Nanobody design against a RidA family protein

The target is a RidA family protein from Pseudomonadota: MIIRTNPDVGYLGADIFDAFAFRQSVKAGDTYYYAGVAPLKGTLDSLELVGKDDMTAQFNYILDVIDACLKADGLDRSKLATWTFYTTDIKAFMEVMPGILGPWVGEHRPSSTTVEVRAFVHPDQLLEITATAVAA

The starting nanobody, numbered sequentially along its chain: QVQLQESGGGLVQAGGSLRLSCAASGNIYGTPLMGWYRQAPGKEREFVAAILSNGYRKYADSVKGRFTISRDNAKNTVYLQMNSLKPEDTAVYYCASDFGRYWGQGTQVTVSS

Predicted structure:
Amino acid sequence: MIIRTNPDVGYLGADIFDAFAFRQSVKAGDTYYYAGVAPLKGTLDSLELVGKDDMTAQFNYILDVIDACLKADGLDRSKLATWTFYTTDIKAFMEVMPGILGPWVGEHRPSSTTVEVRAFVHPDQLLEITATAVAA
Amino acid sequence: QVQLQESGGGLVQAGGSLRLSCAASGNIYGTPLMGWYRQAPGKEREFVAAILSNGYRKYADSVKGRFTISRDNAKNTVYLQMNSLKPEDTAVYYCASDFGRYWGQGTQVTVSS
Repeated sequence: MIIRTNPDVGYLGADIFDAFAFRQSVKAGDTYYYAGVAPLKGTLDSLELVGKDDMTAQFNYILDVIDACLKADGLDRSKLATWTFYTTDIKAFMEVMPGILGPWVGEHRPSSTTVEVRAFVHPDQLLEITATAVAA
Repeated sequence: QVQLQESGGGLVQAGGSLRLSCAASGNIYGTPLMGWYRQAPGKEREFVAAILSNGYRKYADSVKGRFTISRDNAKNTVYLQMNSLKPEDTAVYYCASDFGRYWGQGTQVTVSS
């Protein structure tokens, strides 16, 4: 009943999911739980941070990955129910967020939480987003 | 934070072995990933091996089967056992933590033919 996948969307390599013991997409009934998406790509030995010192670039990359994961599961943005934004610089994030997020979600506005945190796994990471979608 | 200190480098003949150590100290809570990188003169720093606190390991293709990374969590120390050394393994070897958040000062490994 619980289905666990790593959609092939040009995000993280399989060794990352195995090394850190997680899956990107976990479906339970009609609910899809997406692991936090970081502005990272590649495998453990070649891991790249997308958009160093650039909150907008990190945000857009993460949104692209979430969108691709939804599509891989046969969903779209209208199925997002809730998401949480974690950032190391809440002032910088709040400056760019409305102009990017508004057009991205349109009329399909998930519930949300935005918080500032001390750090992420990668030293240059500024943002991470967790998301949950419901198919029906 | 975290301070990293490498040791065990030196001069060795081709075909020989060395064991590098990297001792971690300071606030080491939350350093689940440790690794080794190397830099030869005139070249970019390259990945050698990584180990997570749960024992997961990854190696560069150029060292697979010759190098072994291991970890002693009680001593907060990571080791690189280097066997069947070749002249092309000559480099400064750096210990790194958390995708390069912390770096050691490096230790020289020289492999003579």

All structures and binding effects described here are computed, not measured.

Candidate 1. L52I and K58E alter CDR2 of the starting nanobody, the first reference. L52 rests on target A19 and F20, while K58 forms salt bridges with target D15 and D45. The pair is predicted to be severely damaging and is dropped. No reliable pose emerges, plausibly because glutamate repels the aspartates, though L52I may contribute.

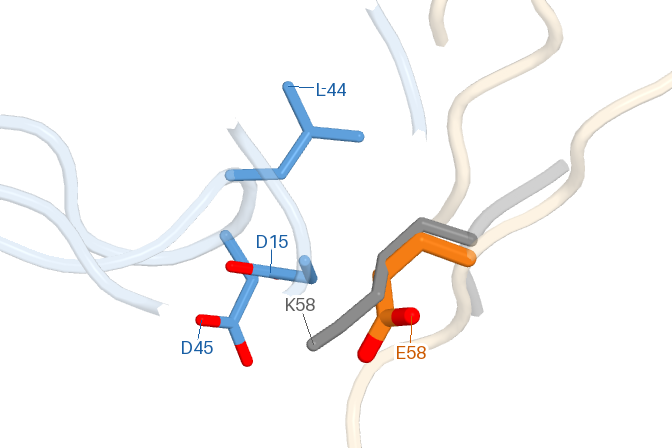
K58E beside target D15, L44 and D45, with the old side chain gray, the new one orange and target residues blue. Each close-up shows one of several predicted models, with close polar atoms joined by dashes; the description keeps to bonds found in a majority of the models.

Candidate 2. R57L replaces a CDR2 arginine with no lasting target contact, and R101V a CDR3 arginine that touches target P123 and hydrogen-bonds to the F120 and V121 backbone. This is expected to enhance affinity and becomes the reference. V101 keeps only the P123 contact, while binder L33 reaches target L44, D98 meets target P123, and framework Y37 bonds to the target D45 backbone. A compact nonpolar residue against the proline may let the binder settle closer.

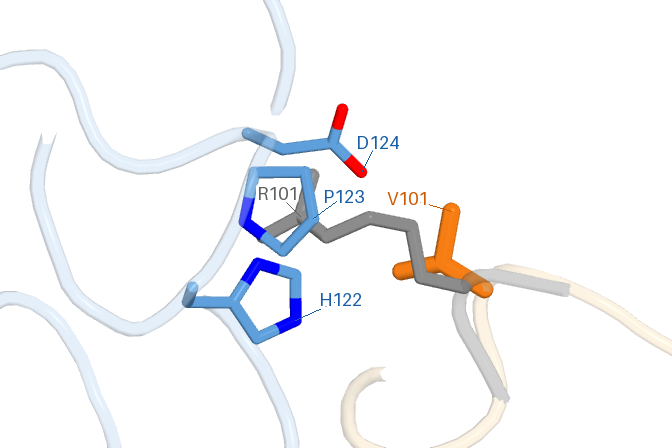
R101V near target H122, P123 and D124, with the two designs superimposed.

Candidate 3. L52A shortens the leucine lying on target A19, F20 and L44, K58Q neutralizes the partner of target D15 and D45, and V101F enlarges the residue on target P123. The result is a far poorer predicted binder, so the reference stands. Without a dependable pose, lost charge pairing, lost packing and crowding all remain possible causes.

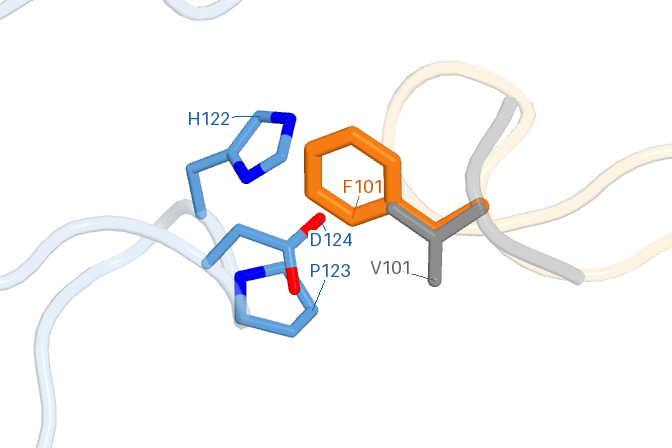
V101F near target H122, P123 and D124, with the two designs superimposed.

Candidate 4. G30Y and L33Y in CDR1 accompany D98G in CDR3. G30 grazes target V121, L33 touches target L44, and D98 lies against target P123. The combination is predicted to be advantageous and is carried forward. Y30 now covers P123, Y33 retains L44, and binder Y29 gains target A119 and F120. Trading a carboxylate for a ring probably suits this largely nonpolar target loop, although no mutation is tested alone.

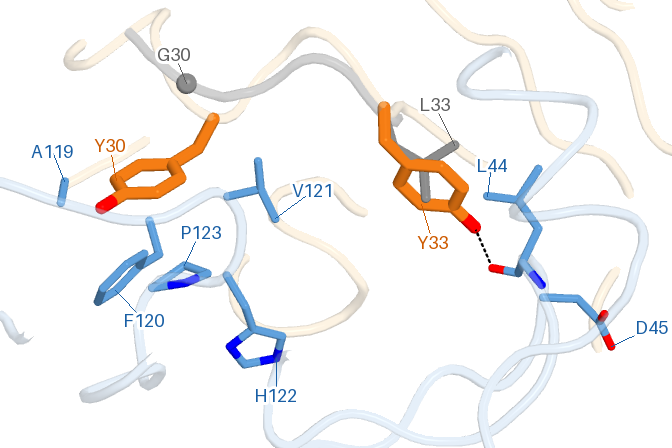
G30Y and L33Y with target L44, D45 and the loop from A119 to P123.

Candidate 5. Y56S removes a CDR2 ring from target D18, A19 and L44, and F99I removes a CDR3 ring from target F20, L47, V121 and H122. Expected affinity falls sharply, and neither is kept. The complex cannot be modelled with confidence, suggesting that one or both rings supply important packing.

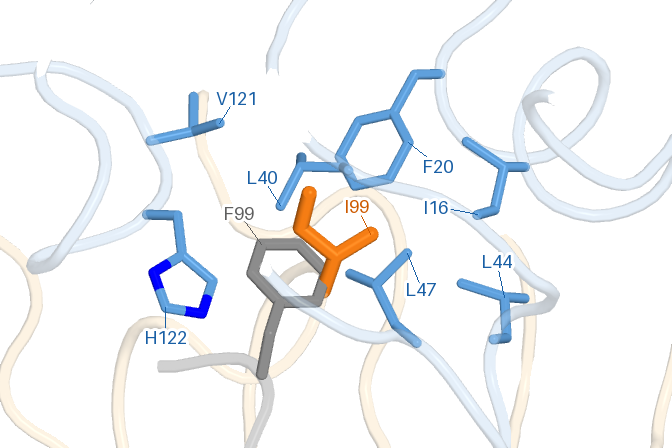
F99I among target F20, L44, L47, V121 and H122.

Candidate 6. P32Y replaces a CDR1 proline that makes no consistent target contact. This better predicted binder takes over as the reference. Y32 lies against target F20, while binder L52 loses target A19. The gain probably comes from added aromatic packing, perhaps helped by freeing the backbone from proline.

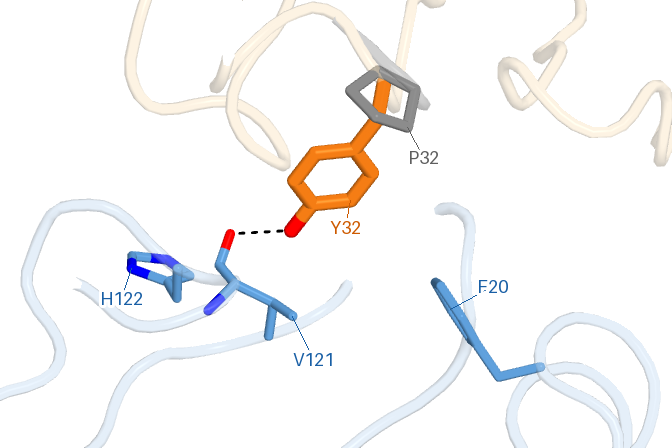
P32Y beside target F20, V121 and H122.

Candidate 7. N54S shortens a CDR2 residue that hydrogen-bonds to the backbone of target A19. It is predicted to be tolerated, with essentially no change, and the reference stays. The bond disappears, as does binder F99's contact with target H122. That bond seems to be worth little, perhaps because water can replace it.

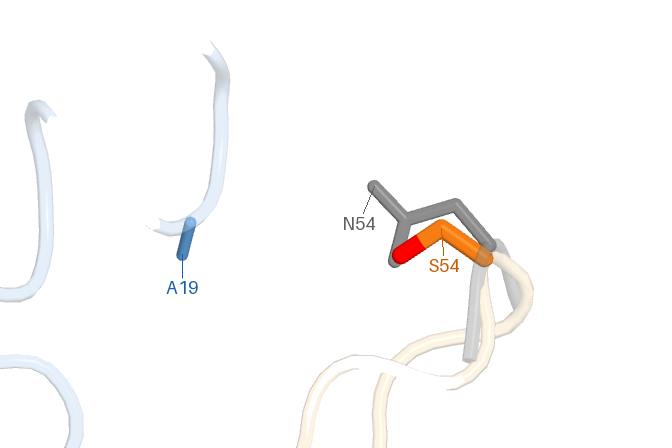
N54S next to target A19.

Candidate 8. Y29P, Y32M and Y102I replace tyrosines touching target F120, F20 and P123, respectively, with Y29 also bonding to the F120 backbone. Together they are expected to reduce affinity and are set aside. P29 loses contact and I102 in CDR3 only brushes P123, although M32 keeps F20 and adds target V121. Thinner coverage of the target loop is the likely cost.

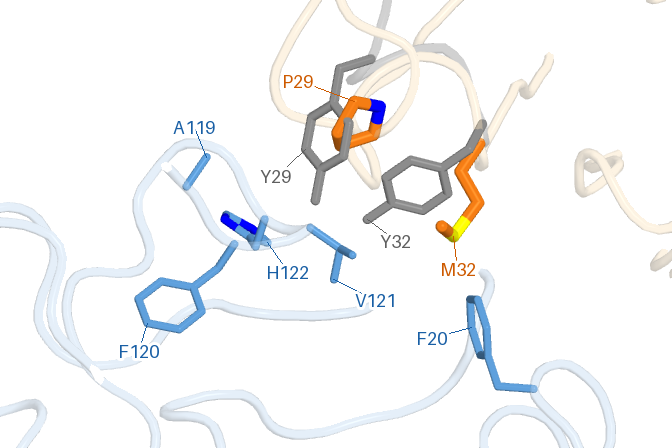
Y32M and Y29P with target F20, F120 and V121.

Candidate 9. N54S again changes the residue bonded to target A19, now with F99W, which enlarges the ring on target F20, L47, V121 and H122. Predicted affinity improves, and both mutations enter the reference. W99 keeps those partners, adds target I16 and L44, and bonds to the V121 backbone. Binder Y30 takes over the bond to target F120 from Y29 and gains V121 and H122. Since N54S alone is neutral, tryptophan probably deserves the credit, with its broader ring and hydrogen-bond donor.

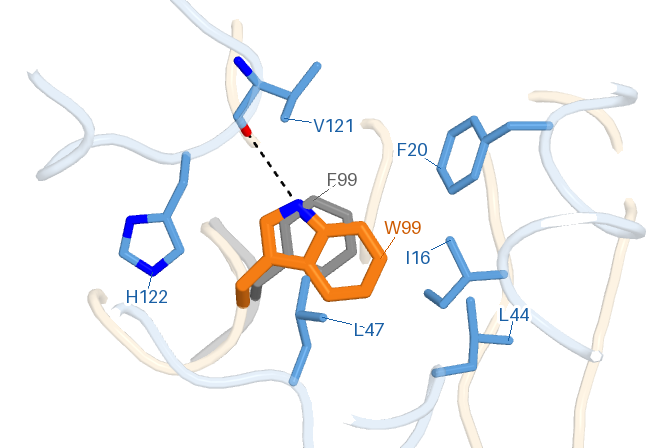
F99W among target I16, F20, L44, L47, V121 and H122.

Candidate 10. K58R changes the lysine paired with target D15 and D45, and W99Y changes the ring in the pocket around target F20. The prediction is a large loss of affinity, so both are discarded. R58 preserves the salt bridges but leaves target L44. Y99 loses target I16, L44 and the V121 bond, and binder Y30 gives up its recent gains. An underfilled pocket is a likely cause, though arginine may share the blame.

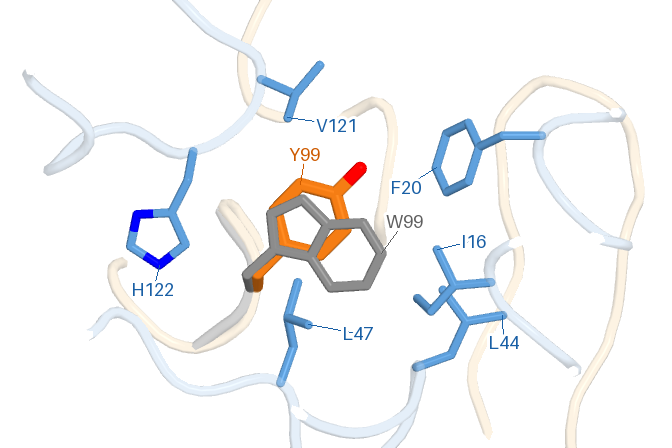
W99Y among target I16, F20, L44, L47, V121 and H122.

Candidate 11. Y32T shrinks a residue that touches target F20 and V121 and now bonds to the V121 backbone. G98M adds a side chain where glycine skims target H122 and P123. This is a poorer predicted binder and is not retained. M98 contacts V121 and P123, but T32 hardly reaches F20 and binder Y30 loses much of its hold. The methionine apparently cannot make up for the lost CDR1 contacts, and may itself displace Y30.

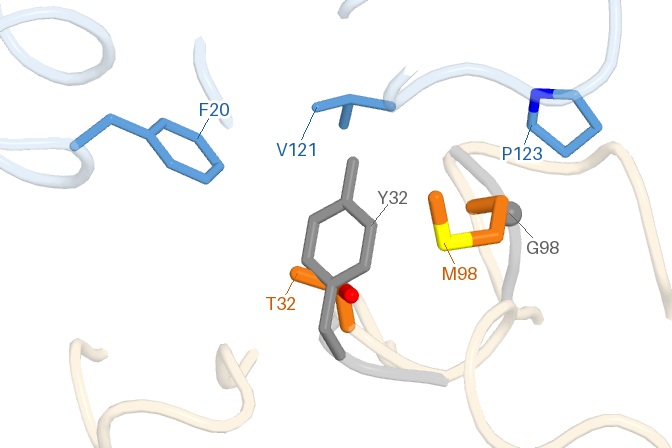
G98M and Y32T with target F20, V121 and P123.

Candidate 12. Y30Q replaces the ring lying along target F120 to P123, and L52W enlarges the leucine on target F20. These mutations are expected to reduce affinity greatly, leaving the reference unchanged. No trustworthy pose is available, so lost loop packing and crowding near F20 are only guesses.

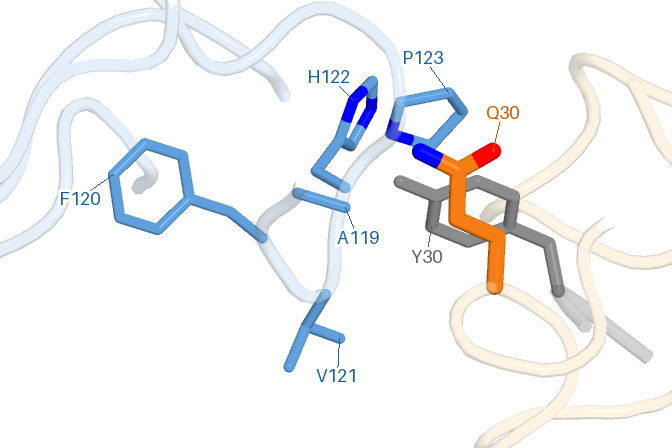
Y30Q beside the target loop from A119 to P123.

Candidate 13. Y30I and Y32K replace the tyrosines covering target F20 and the F120 to P123 loop, while K58R changes the partner of target D15 and D45. The set is predicted to be highly damaging and is dropped. Its placement on the target is uncertain, but removing both rings and bringing a charge toward nonpolar F20 could explain the loss.

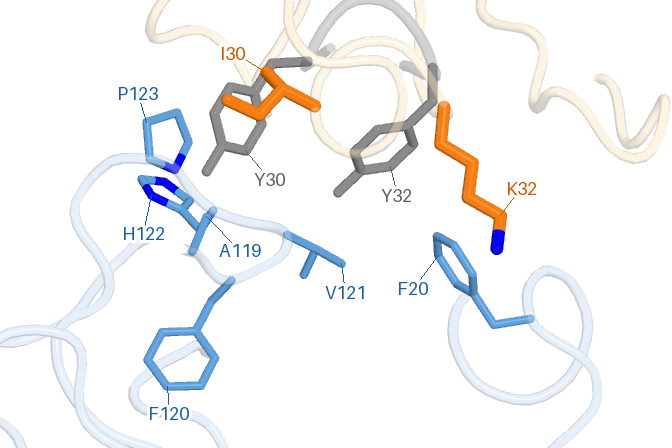
Y30I and Y32K with target F20 and the loop from A119 to P123.

Candidate 14. Y56L changes the ring on target D18, A19 and L44, K58I removes the charge facing target D15 and D45, and G98Q adds bulk near target H122 and P123. A much poorer predicted binder results, and the reference holds. L56 keeps only A19 and I58 only L44. Q98 bonds to the target V121 backbone, but binder Y30 loses contacts, as it does alongside M98. The missing salt bridges and reduced packing probably outweigh the additions.

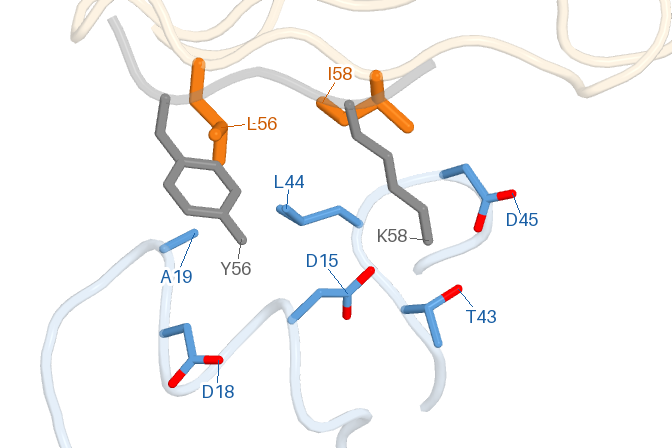
Y56L and K58I with target D15, D18, A19, L44 and D45.

Candidate 15. W99V alone shrinks the residue spanning target I16, F20, L44, L47, V121 and H122. Predicted affinity drops steeply, so tryptophan stays. V99 reaches only L47, and binder Y30 loses target F120, V121 and H122. The large ring appears both to fill the pocket and to support CDR1's position.

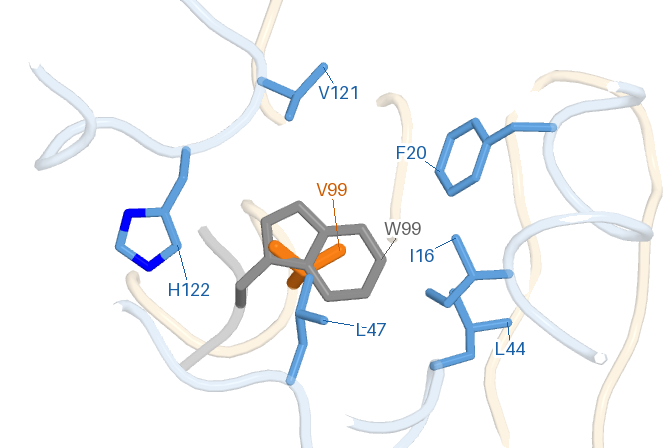
W99V among target I16, F20, L44, L47, V121 and H122.

Candidate 16. Y29I changes a residue now only grazing target F120. Y30F removes the hydroxyl from a residue that bonds to the F120 backbone and lies on target V121, H122 and P123. The pair is expected to reduce affinity and is not adopted. I29 just brushes target A119, and F30 retains only P123. The hydroxyl may anchor the ring, although Y29I could also matter.

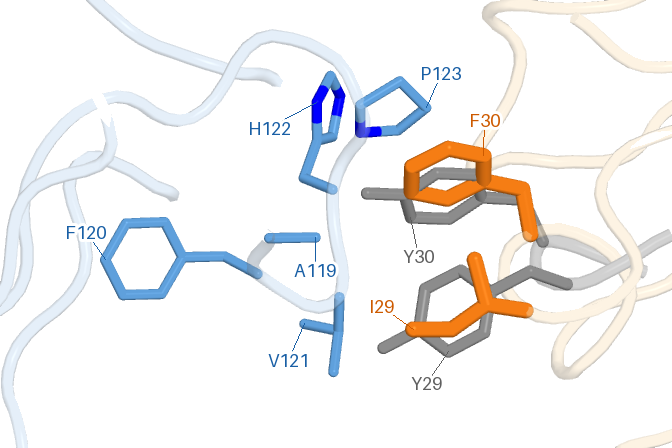
Y30F and Y29I beside the target loop from A119 to P123.

Candidate 9 is the best overall and a far better predicted binder than the start, with a confidently modelled interface. It carries G30Y, P32Y, L33Y, N54S, R57L, D98G, F99W and R101V.

Its sequence: QVQLQESGGGLVQAGGSLRLSCAASGNIYYTYYMGWYRQAPGKEREFVAAILSSGYLKYADSVKGRFTISRDNAKNTVYLQMNSLKPEDTAVYYCASGWGVYWGQGTQVTVSS

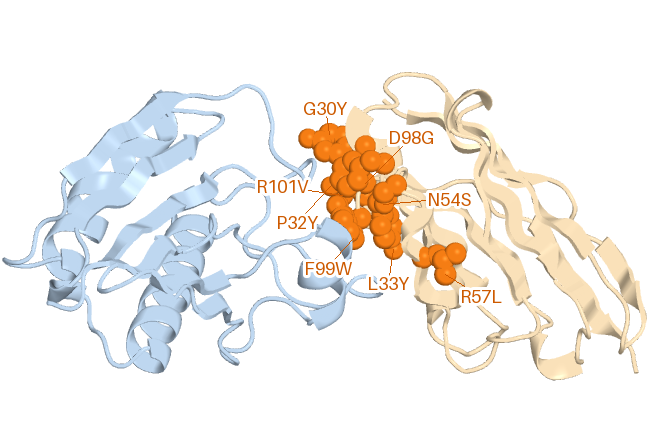
The final complex, with the target pale blue, the binder pale orange and side chains that differ from the start as orange spheres.

Against this target, the predictions favor tryptophan at binder position 99, filling the pocket of target I16, F20, L44, L47 and H122 and bonding to the V121 backbone. They favor CDR1 tyrosines that combine packing with backbone hydrogen bonds: Y30 along target F120 to P123, Y32 on target F20 and V121, and Y33 on target L44. In CDR2, the preferred design keeps K58 against target D15 and D45, Y56 on target D18, A19 and L44, and L52 on target F20. Binder V101 and Y102 cover target P123, while framework Y37 and F47 meet target D45.

The predictions disfavor shrinking position 99 or stripping the tyrosines from 30 and 32. Replacing L52, Y56 or K58, or adding bulk at 98, also accompanies lower predicted affinity, but always alongside other mutations, so those warnings are less certain.